The target is a 2EXR domain-containing protein from Mycosphaerellaceae.

Target sequence: MSLARLLTLPLEIRELVWEHVLTEADQTLVTFRLDAFQREYYSYSTQPALARVSRQIRSESLPIWYERNRFIFHTEDAKAQDVRTWLRCNELHLEHIRHITLWVRYIPPANAHLQGALAVSIDRRKKHDPWQVDPNWTWITVLRRPPDLARDASYLIEKLRDMTSSISKDRAGVDDYYALIYRLRLLYIQEKTSARQLE

Starting minibinder sequence: MSKYPISELDPKWLLEQGFPMEPFLAFLKRRFGLDDEAIRVARQTIEEFNDEPDDGMTDEEQMKELLRRIEERLDEFERRRQ

Predicted structure:
Amino acid sequence: MSLARLLTLPLEIRELVWEHVLTEADQTLVTFRLDAFQREYYSYSTQPALARVSRQIRSESLPIWYERNRFIFHTEDAKAQDVRTWLRCNELHLEHIRHITLWVRYIPPANAHLQGALAVSIDRRKKHDPWQVDPNWTWITVLRRPPDLARDASYLIEKLRDMTSSISKDRAGVDDYYALIYRLRLLYIQEKTSARQLE
Amino acid sequence: MSKYPISELDPKWLLEQGFPMEPFLAFLKRRFGLDDEAIRVARQTIEEFNDEPDDGMTDEEQMKELLRRIEERLDEFERRRQ
Repeated sequence: MSLARLLTLPLEIRELVWEHVLTEADQTLVTFRLDAFQREYYSYSTQPALARVSRQIRSESLPIWYERNRFIFHTEDAKAQDVRTWLRCNELHLEHIRHITLWVRYIPPANAHLQGALAVSIDRRKKHDPWQVDPNWTWITVLRRPPDLARDASYLIEKLRDMTSSISKDRAGVDDYYALIYRLRLLYIQEKTSARQLE
Repeated sequence: MSKYPISELDPKWLLEQGFPMEPFLAFLKRRFGLDDEAIRVARQTIEEFNDEPDDGMTDEEQMKELLRRIEERLDEFERRRQ
């Protein structure tokens, strides 16, 4: 069936087609550079090719793409700037986002030299619903889990719960989402720095 | 003579890539041609390694040990299905 013939179908049928096409892009790492191996698992953060076909298809499919995807945000300084830029480029579509995962770089005890990140997530069912924090976190490296990882994860989840009100309002914008990322990282650094001072 | 010479991978290079679990498994699959059963073995090996107590190894030492275990488990798996 040609694309022109698809556009003669009722909207409800076209939306089912868009939903089917777009369901396969379910995890998007928000960065402007995916290396070849990250491409095996993560989708690109740019809008899908389907949205470039026509203005009609764009208007019908983009809300679905934002709603169905889980967007993964880095919280590290340099990579968080990619997230900030992405949020600005996608400002008109932020209301459609339903699934956000934050990759929070693990901060080891003073004498440890470990690499890794915690993944913590927020979700909402509808665009006007409050964001809810997923109590399930994951360790996103192949290396051994640090011994105090669950404590750090619990801290991040509790702070994230305190902070989601800023993005659950009707007009949450770029600065509100970026402040969530920036502030969570700052609080985690402060918590780990205070713990080192107390022993 | 391993069918999958996982332990020949450079652990420093792998650490520089910063692979999470799923991209790491995808890399192994592509590099060594692992089928779904072999990937399941590798995944289980990583999951078990993740849960082991911290024994003071550096990140490089941990990666080297993980690669050795994956190779060992894949060799055992291949012996059983041949």

All structures and binding effects here come from computation, and none has been measured in the laboratory.

Problem. What happens when Asp59, in the starting binder's fourth helix, changes to Pro?

Solution. The modelled interface improves, and this mutant becomes the running best. Asp59 touches target Leu114 and Leu143 and hydrogen-bonds to the Gln115 backbone. Proline instead rests against target His113 and Gln115, while binder Leu15 picks up Leu143. A compact ring may suit this loop better than a charge.

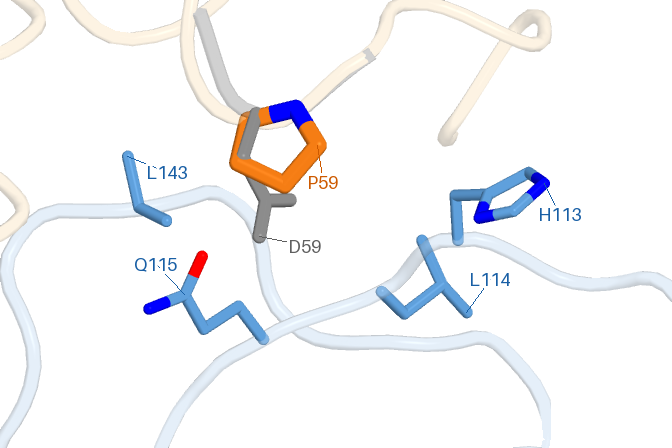
Asp59 to Pro, with the old side chain gray, the new one orange, and target His113, Leu114, Gln115 and Leu143 blue. Dashes in these pictures mark polar contacts in a single prediction; the discussion ignores those that don't recur across predictions.

Problem. With Pro59 kept, how do Phe19 to Glu, in a binder loop, and Asn50 to Gln, in helix 3, fare together?

Solution. Predicted affinity increases, and both substitutions join the running best. Position 19 trades packing against target Phe37 for a backbone-to-backbone hydrogen bond with Val142. Gln50 keeps asparagine's bonds to the target backbone at Thr141 and Arg145, loses those at Val142 and Leu143, and adds packing against Trp139 and Val142. Neither substitution can be credited alone.

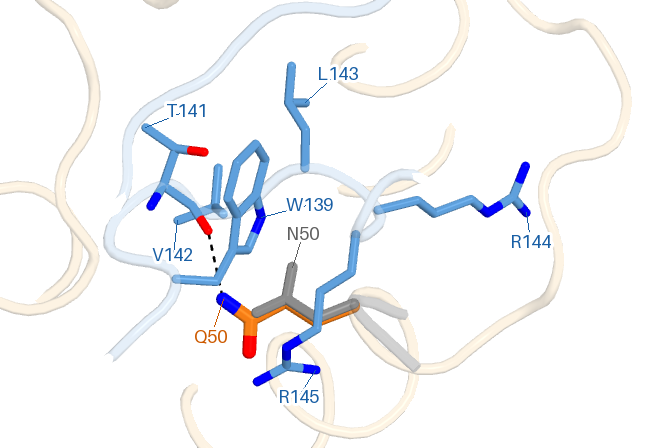
Asn50 to Gln, beside target Trp139 and Thr141 through Arg145.

Problem. What does binder Gln50 to Glu do?

Solution. Predicted binding is sharply reduced, so Gln50 stays. Glutamate gains a salt bridge with target Arg145 but loses the hydrogen bond to the Thr141 backbone. The two side chains have similar shapes, which suggests that the amide's ability to donate a hydrogen bond matters more than pairing charges.

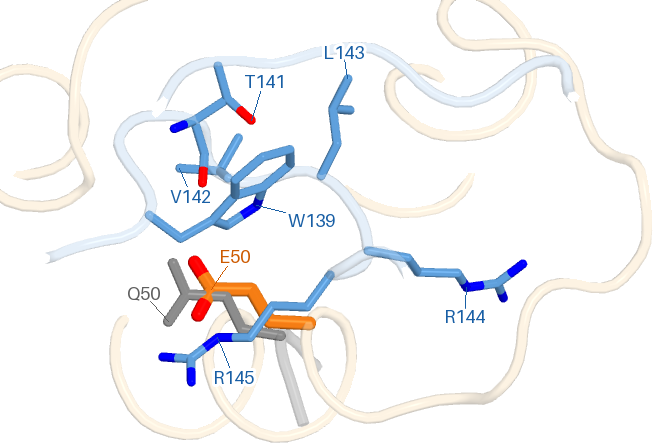
Gln50 to Glu, near target Trp139, Thr141, Val142 and Arg145.

Problem. How does the binder respond to Leu15 to Ile, in helix 1, with Glu19 to Tyr?

Solution. It is less likely to bind, by the model, than the running best. Leu15 lies against target Leu143, whereas isoleucine only grazes Gln115. Tyr19 loses the backbone bond to target Val142, and binder Leu14 leaves target Phe37. Either substitution could contribute.

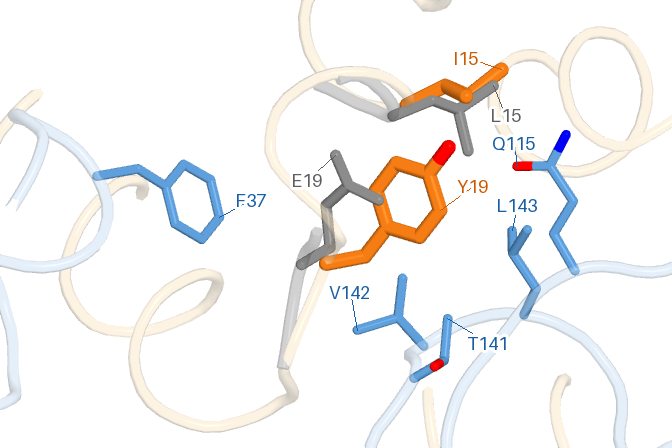
Leu15 to Ile and Glu19 to Tyr, with target Phe37, Gln115, Val142 and Leu143.

Problem. What follows from Gln62 to Arg in the binder's fourth helix?

Solution. The modelled interface deteriorates greatly. Glutamine fits against target Leu143 and Arg144 and hydrogen-bonds to the latter's backbone. Arginine keeps only the Arg144 packing and brings two positive charges together, probably adding repulsion to the cost of the lost bond.

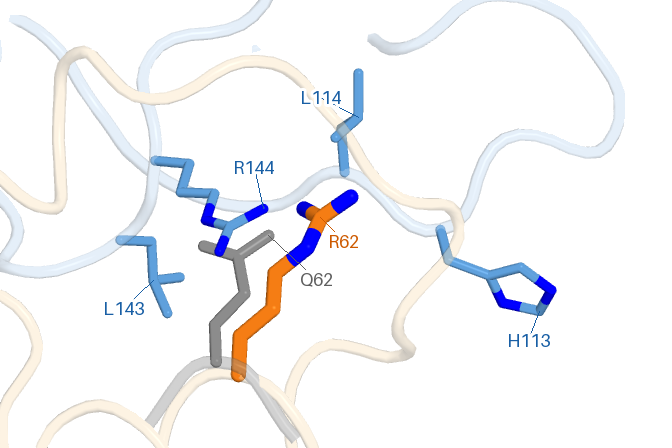
Gln62 to Arg, near target Leu143 and Arg144.

Problem. And binder Gln62 to Leu?

Solution. Predicted affinity decreases, though less than with arginine. Leucine still touches target Arg144, but its side chain cannot form the hydrogen bond, and the Leu143 contact goes too. The absence of a repelling charge may explain the milder loss. Gln62 is retained.

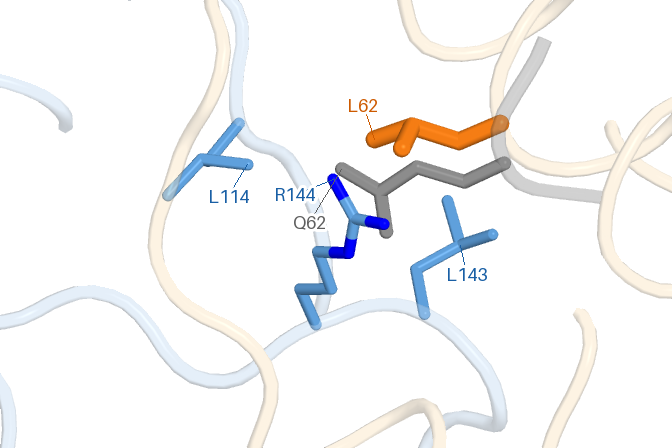
Gln62 to Leu, with target Leu114, Leu143 and Arg144.

Problem. What is the effect of binder Glu19 to Tyr on its own?

Solution. It is predicted to weaken binding, even with Leu15 intact. The backbone bond to target Val142 disappears, and the ring merely brushes Phe37, Thr141 and Val142. Since that bond uses main-chain atoms, the side chain presumably acts by influencing how the binder's loop sits.

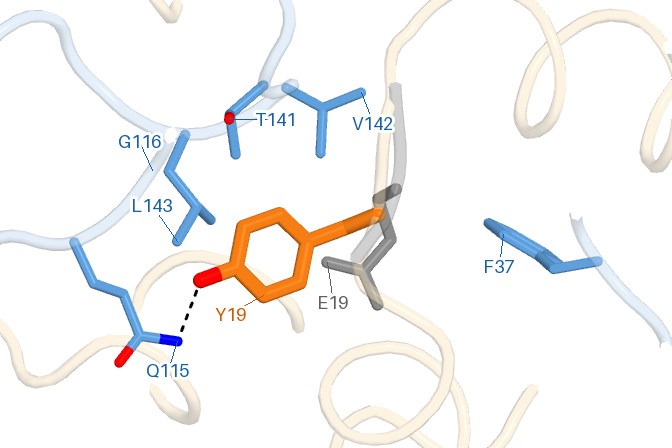
Glu19 to Tyr, among target Phe37, Thr141 and Val142.

Problem. How does a mutant with binder Gln50 to Asp compare with the running best?

Solution. By the model, it is far less likely to bind. The shorter aspartate keeps only the main-chain bond to target Arg145, losing the Thr141 bond and the packing against Trp139, Val142 and Arg145. Both acids thus point to a preference for a neutral amide here.

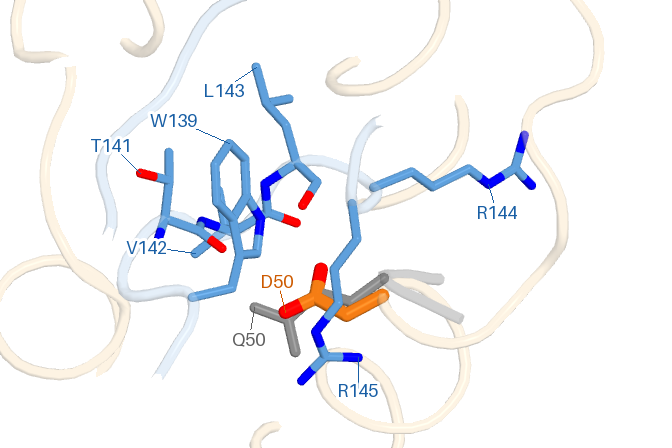
Gln50 to Asp, alongside target Trp139, Thr141, Val142 and Arg145.

Problem. Suppose the binder takes Phe27 to Glu in helix 2 and Glu52 to Asp in a loop. What results?

Solution. Predicted binding is reduced. Position 27 still meets target Phe37, and position 52 still pairs with target Arg144, but binder Arg30 loses its salt bridge to target Glu40. That loss may matter, although the pair does not reveal which substitution is responsible.

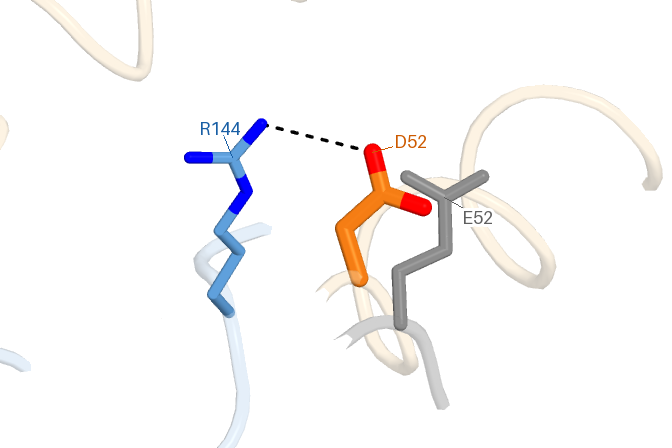
Glu52 to Asp, next to target Arg144.

Problem. What comes of combining binder Glu19 to Phe with Gln62 to Glu?

Solution. The modelled interface deteriorates. Glu62 preserves glutamine's contacts and adds a salt bridge to target Arg144, while Phe19 regains target Phe37 but gives up the backbone bond to Val142. The parallel with Tyr19 casts suspicion on position 19, but Glu62 is not tested separately.

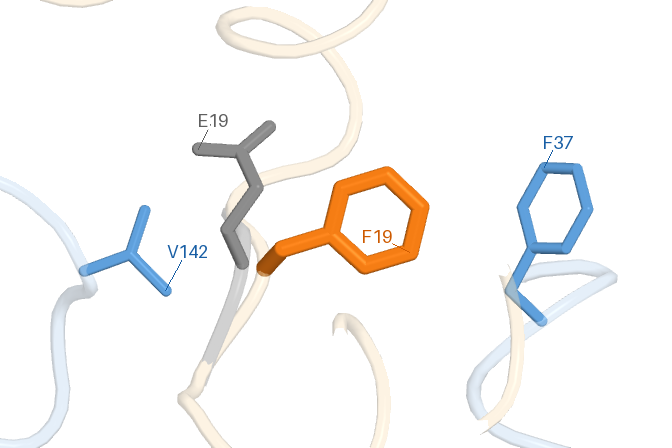
Glu19 to Phe, with target Phe37 and Val142.

Problem. How does Gln17 to Tyr, in the binder's first helix, fare?

Solution. Predicted binding is essentially unchanged, and Gln17 remains. Either side chain lies against target Phe37, so an aromatic ring seems to offer nothing extra. A salt bridge appearing between binder Glu19 and target Arg105 brings no evident benefit.

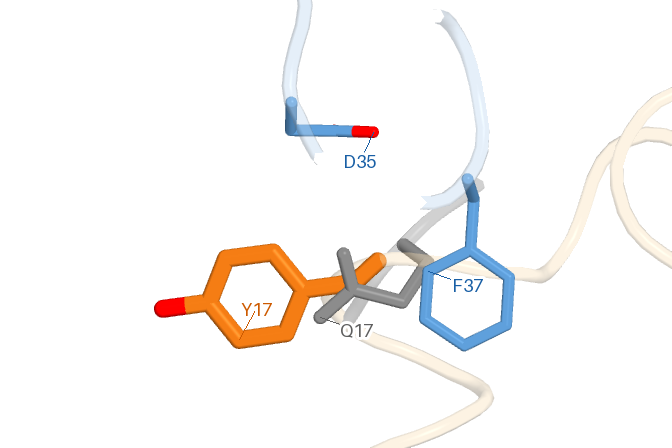
Gln17 to Tyr, near target Asp35 and Phe37.

Problem. What happens with Ile46 to Trp, in binder helix 3, plus Gln62 to Tyr?

Solution. Predicted affinity decreases steeply. In the running best, Ile46 touches target Val142, and Gln62 holds target Leu143 and Arg144. The model cannot place the mutant reliably, so its contacts are unknown. Two bulky rings might crowd this target loop, but that is conjecture.

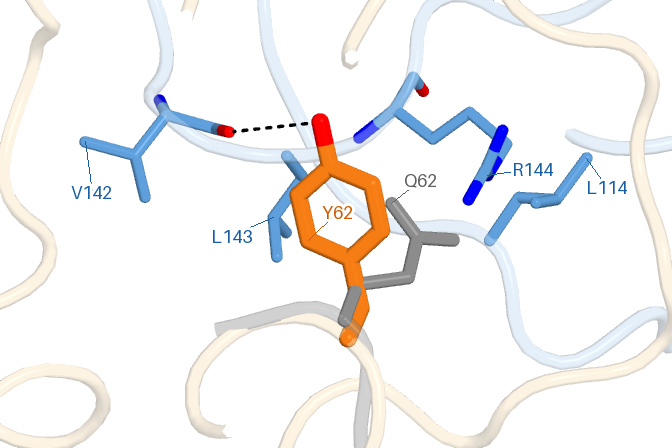
Gln62 to Tyr, with target Leu114, Val142, Leu143 and Arg144.

Problem. What does binder Phe27 to Ser do?

Solution. The mutant is about as likely to bind, by the model, as the running best, which keeps Phe27. Even the small serine contacts target Phe37, suggesting that the binder's ring contributes little here.

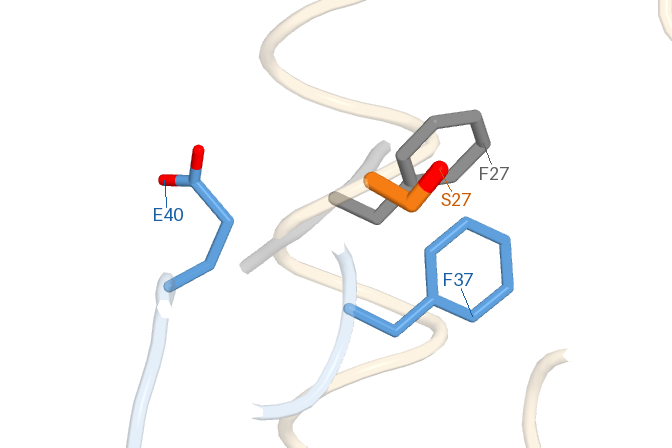
Phe27 to Ser, facing target Phe37 and Glu40.

Problem. How do Met21 to Leu, in binder helix 2, and Pro53 to Trp, in a loop, work together?

Solution. They are predicted to weaken binding. Leu21 keeps the backbone bond to target Ile140 and adds contact with Val142, while Trp53 reaches target Pro147. However, binder Glu52 and Gln62 lose packing against target Arg144 and Leu143, respectively. Pro53 hardly meets the target, but its rigidity may help position those residues.

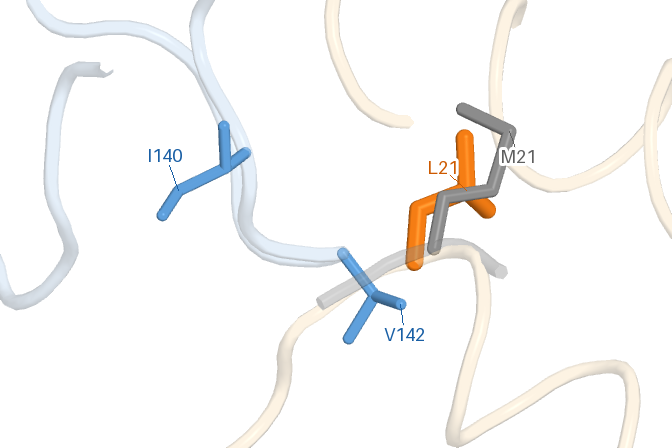
Met21 to Leu, beside target Ile140 and Val142.

Problem. What about binder Phe27 to Ile together with Asp51 to Glu in helix 3?

Solution. Predicted affinity decreases. Ile27 maintains contact with target Phe37, and Glu51 maintains the salt bridge to target Arg145, so the direct contacts do not explain the result. The cost may lie elsewhere, as binder Leu14, Pro23 and Arg30 lose packing against target Phe37, Tyr41 and Glu40, respectively.

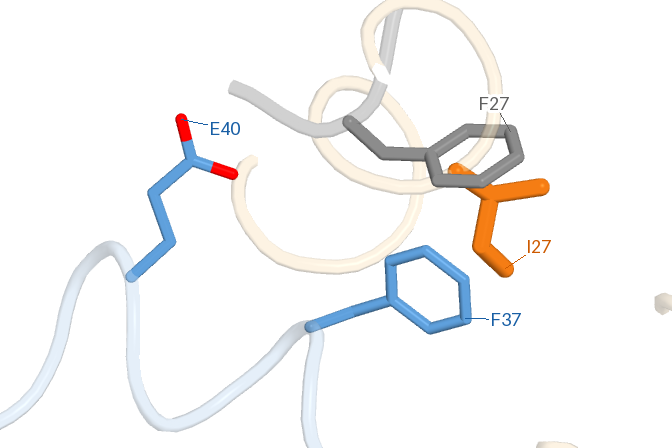
Phe27 to Ile, near target Phe37 and Glu40.

Problem. What is the effect of Asp54 to Trp in a binder loop?

Solution. The modelled interface is about as good as before, and the substitution is not kept. Aspartate only skims target Leu114, whereas tryptophan spreads across Ala112, His113 and Leu114. Covering more surface does not necessarily give a predicted gain.

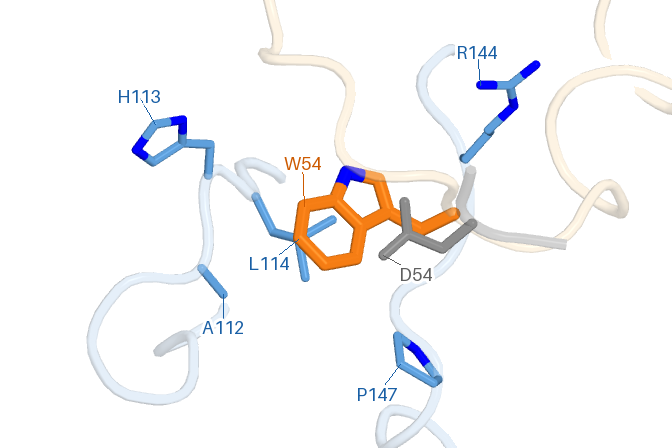
Asp54 to Trp, with target Ala112, His113 and Leu114.

Problem. How does the binder fare with Phe24 to Tyr, in helix 2, and Ile46 to Ser?

Solution. Predicted binding is reduced. Tyr24 keeps phenylalanine's contact with target Val142 but not with Phe37, and Ser46 loses Val142 without finding a steady partner. Both substitutions add polarity around a hydrophobic target residue, a plausible cost that cannot be apportioned between them.

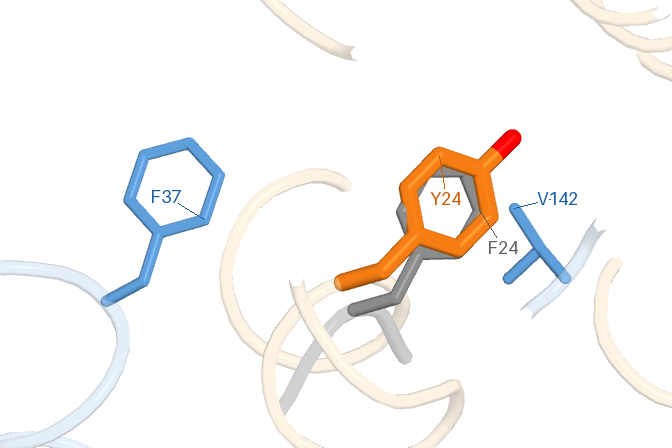
Phe24 to Tyr, beside target Phe37 and Val142.

The best design overall carries Phe19 to Glu, Asn50 to Gln and Asp59 to Pro. By the model, it is far more likely to bind than the starting design, and its interface is predicted with confidence.

Final sequence: MSKYPISELDPKWLLEQGEPMEPFLAFLKRRFGLDDEAIRVARQTIEEFQDEPDDGMTPEEQMKELLRRIEERLDEFERRRQ

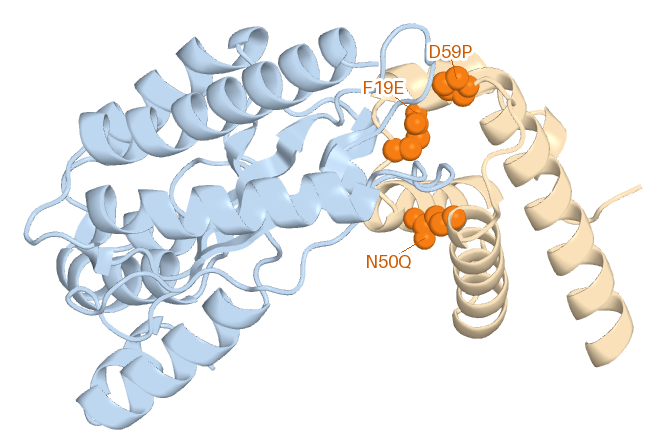
The final complex, with the target pale blue, the binder pale orange and the side chains that differ from the start as orange spheres.

The predictions favor a binder that grips the backbone of the target loop from Trp139 to Arg145. Glutamines at binder positions 50 and 62 supply side-chain hydrogen bonds, while Glu19 and Met21 bond through their main chains. Hydrophobic Leu15, Phe24, Ile46 and Leu66 cover target Val142 and Leu143, and Pro59 suits the loop around target His113. Binder Asp51, Glu52 and Asp55 pair with target Arg144 and Arg145, and binder Arg30 with target Glu40. Binder positions 17, 27 and 54 each tolerate a very different side chain.

The predictions disfavor an acid at binder position 50, arginine or leucine at 62, and tyrosine, perhaps any aromatic, at 19. Paired substitutions also suggest caution in replacing Ile46. Throughout these models, a new salt bridge does not make up for a lost hydrogen bond to the target's backbone.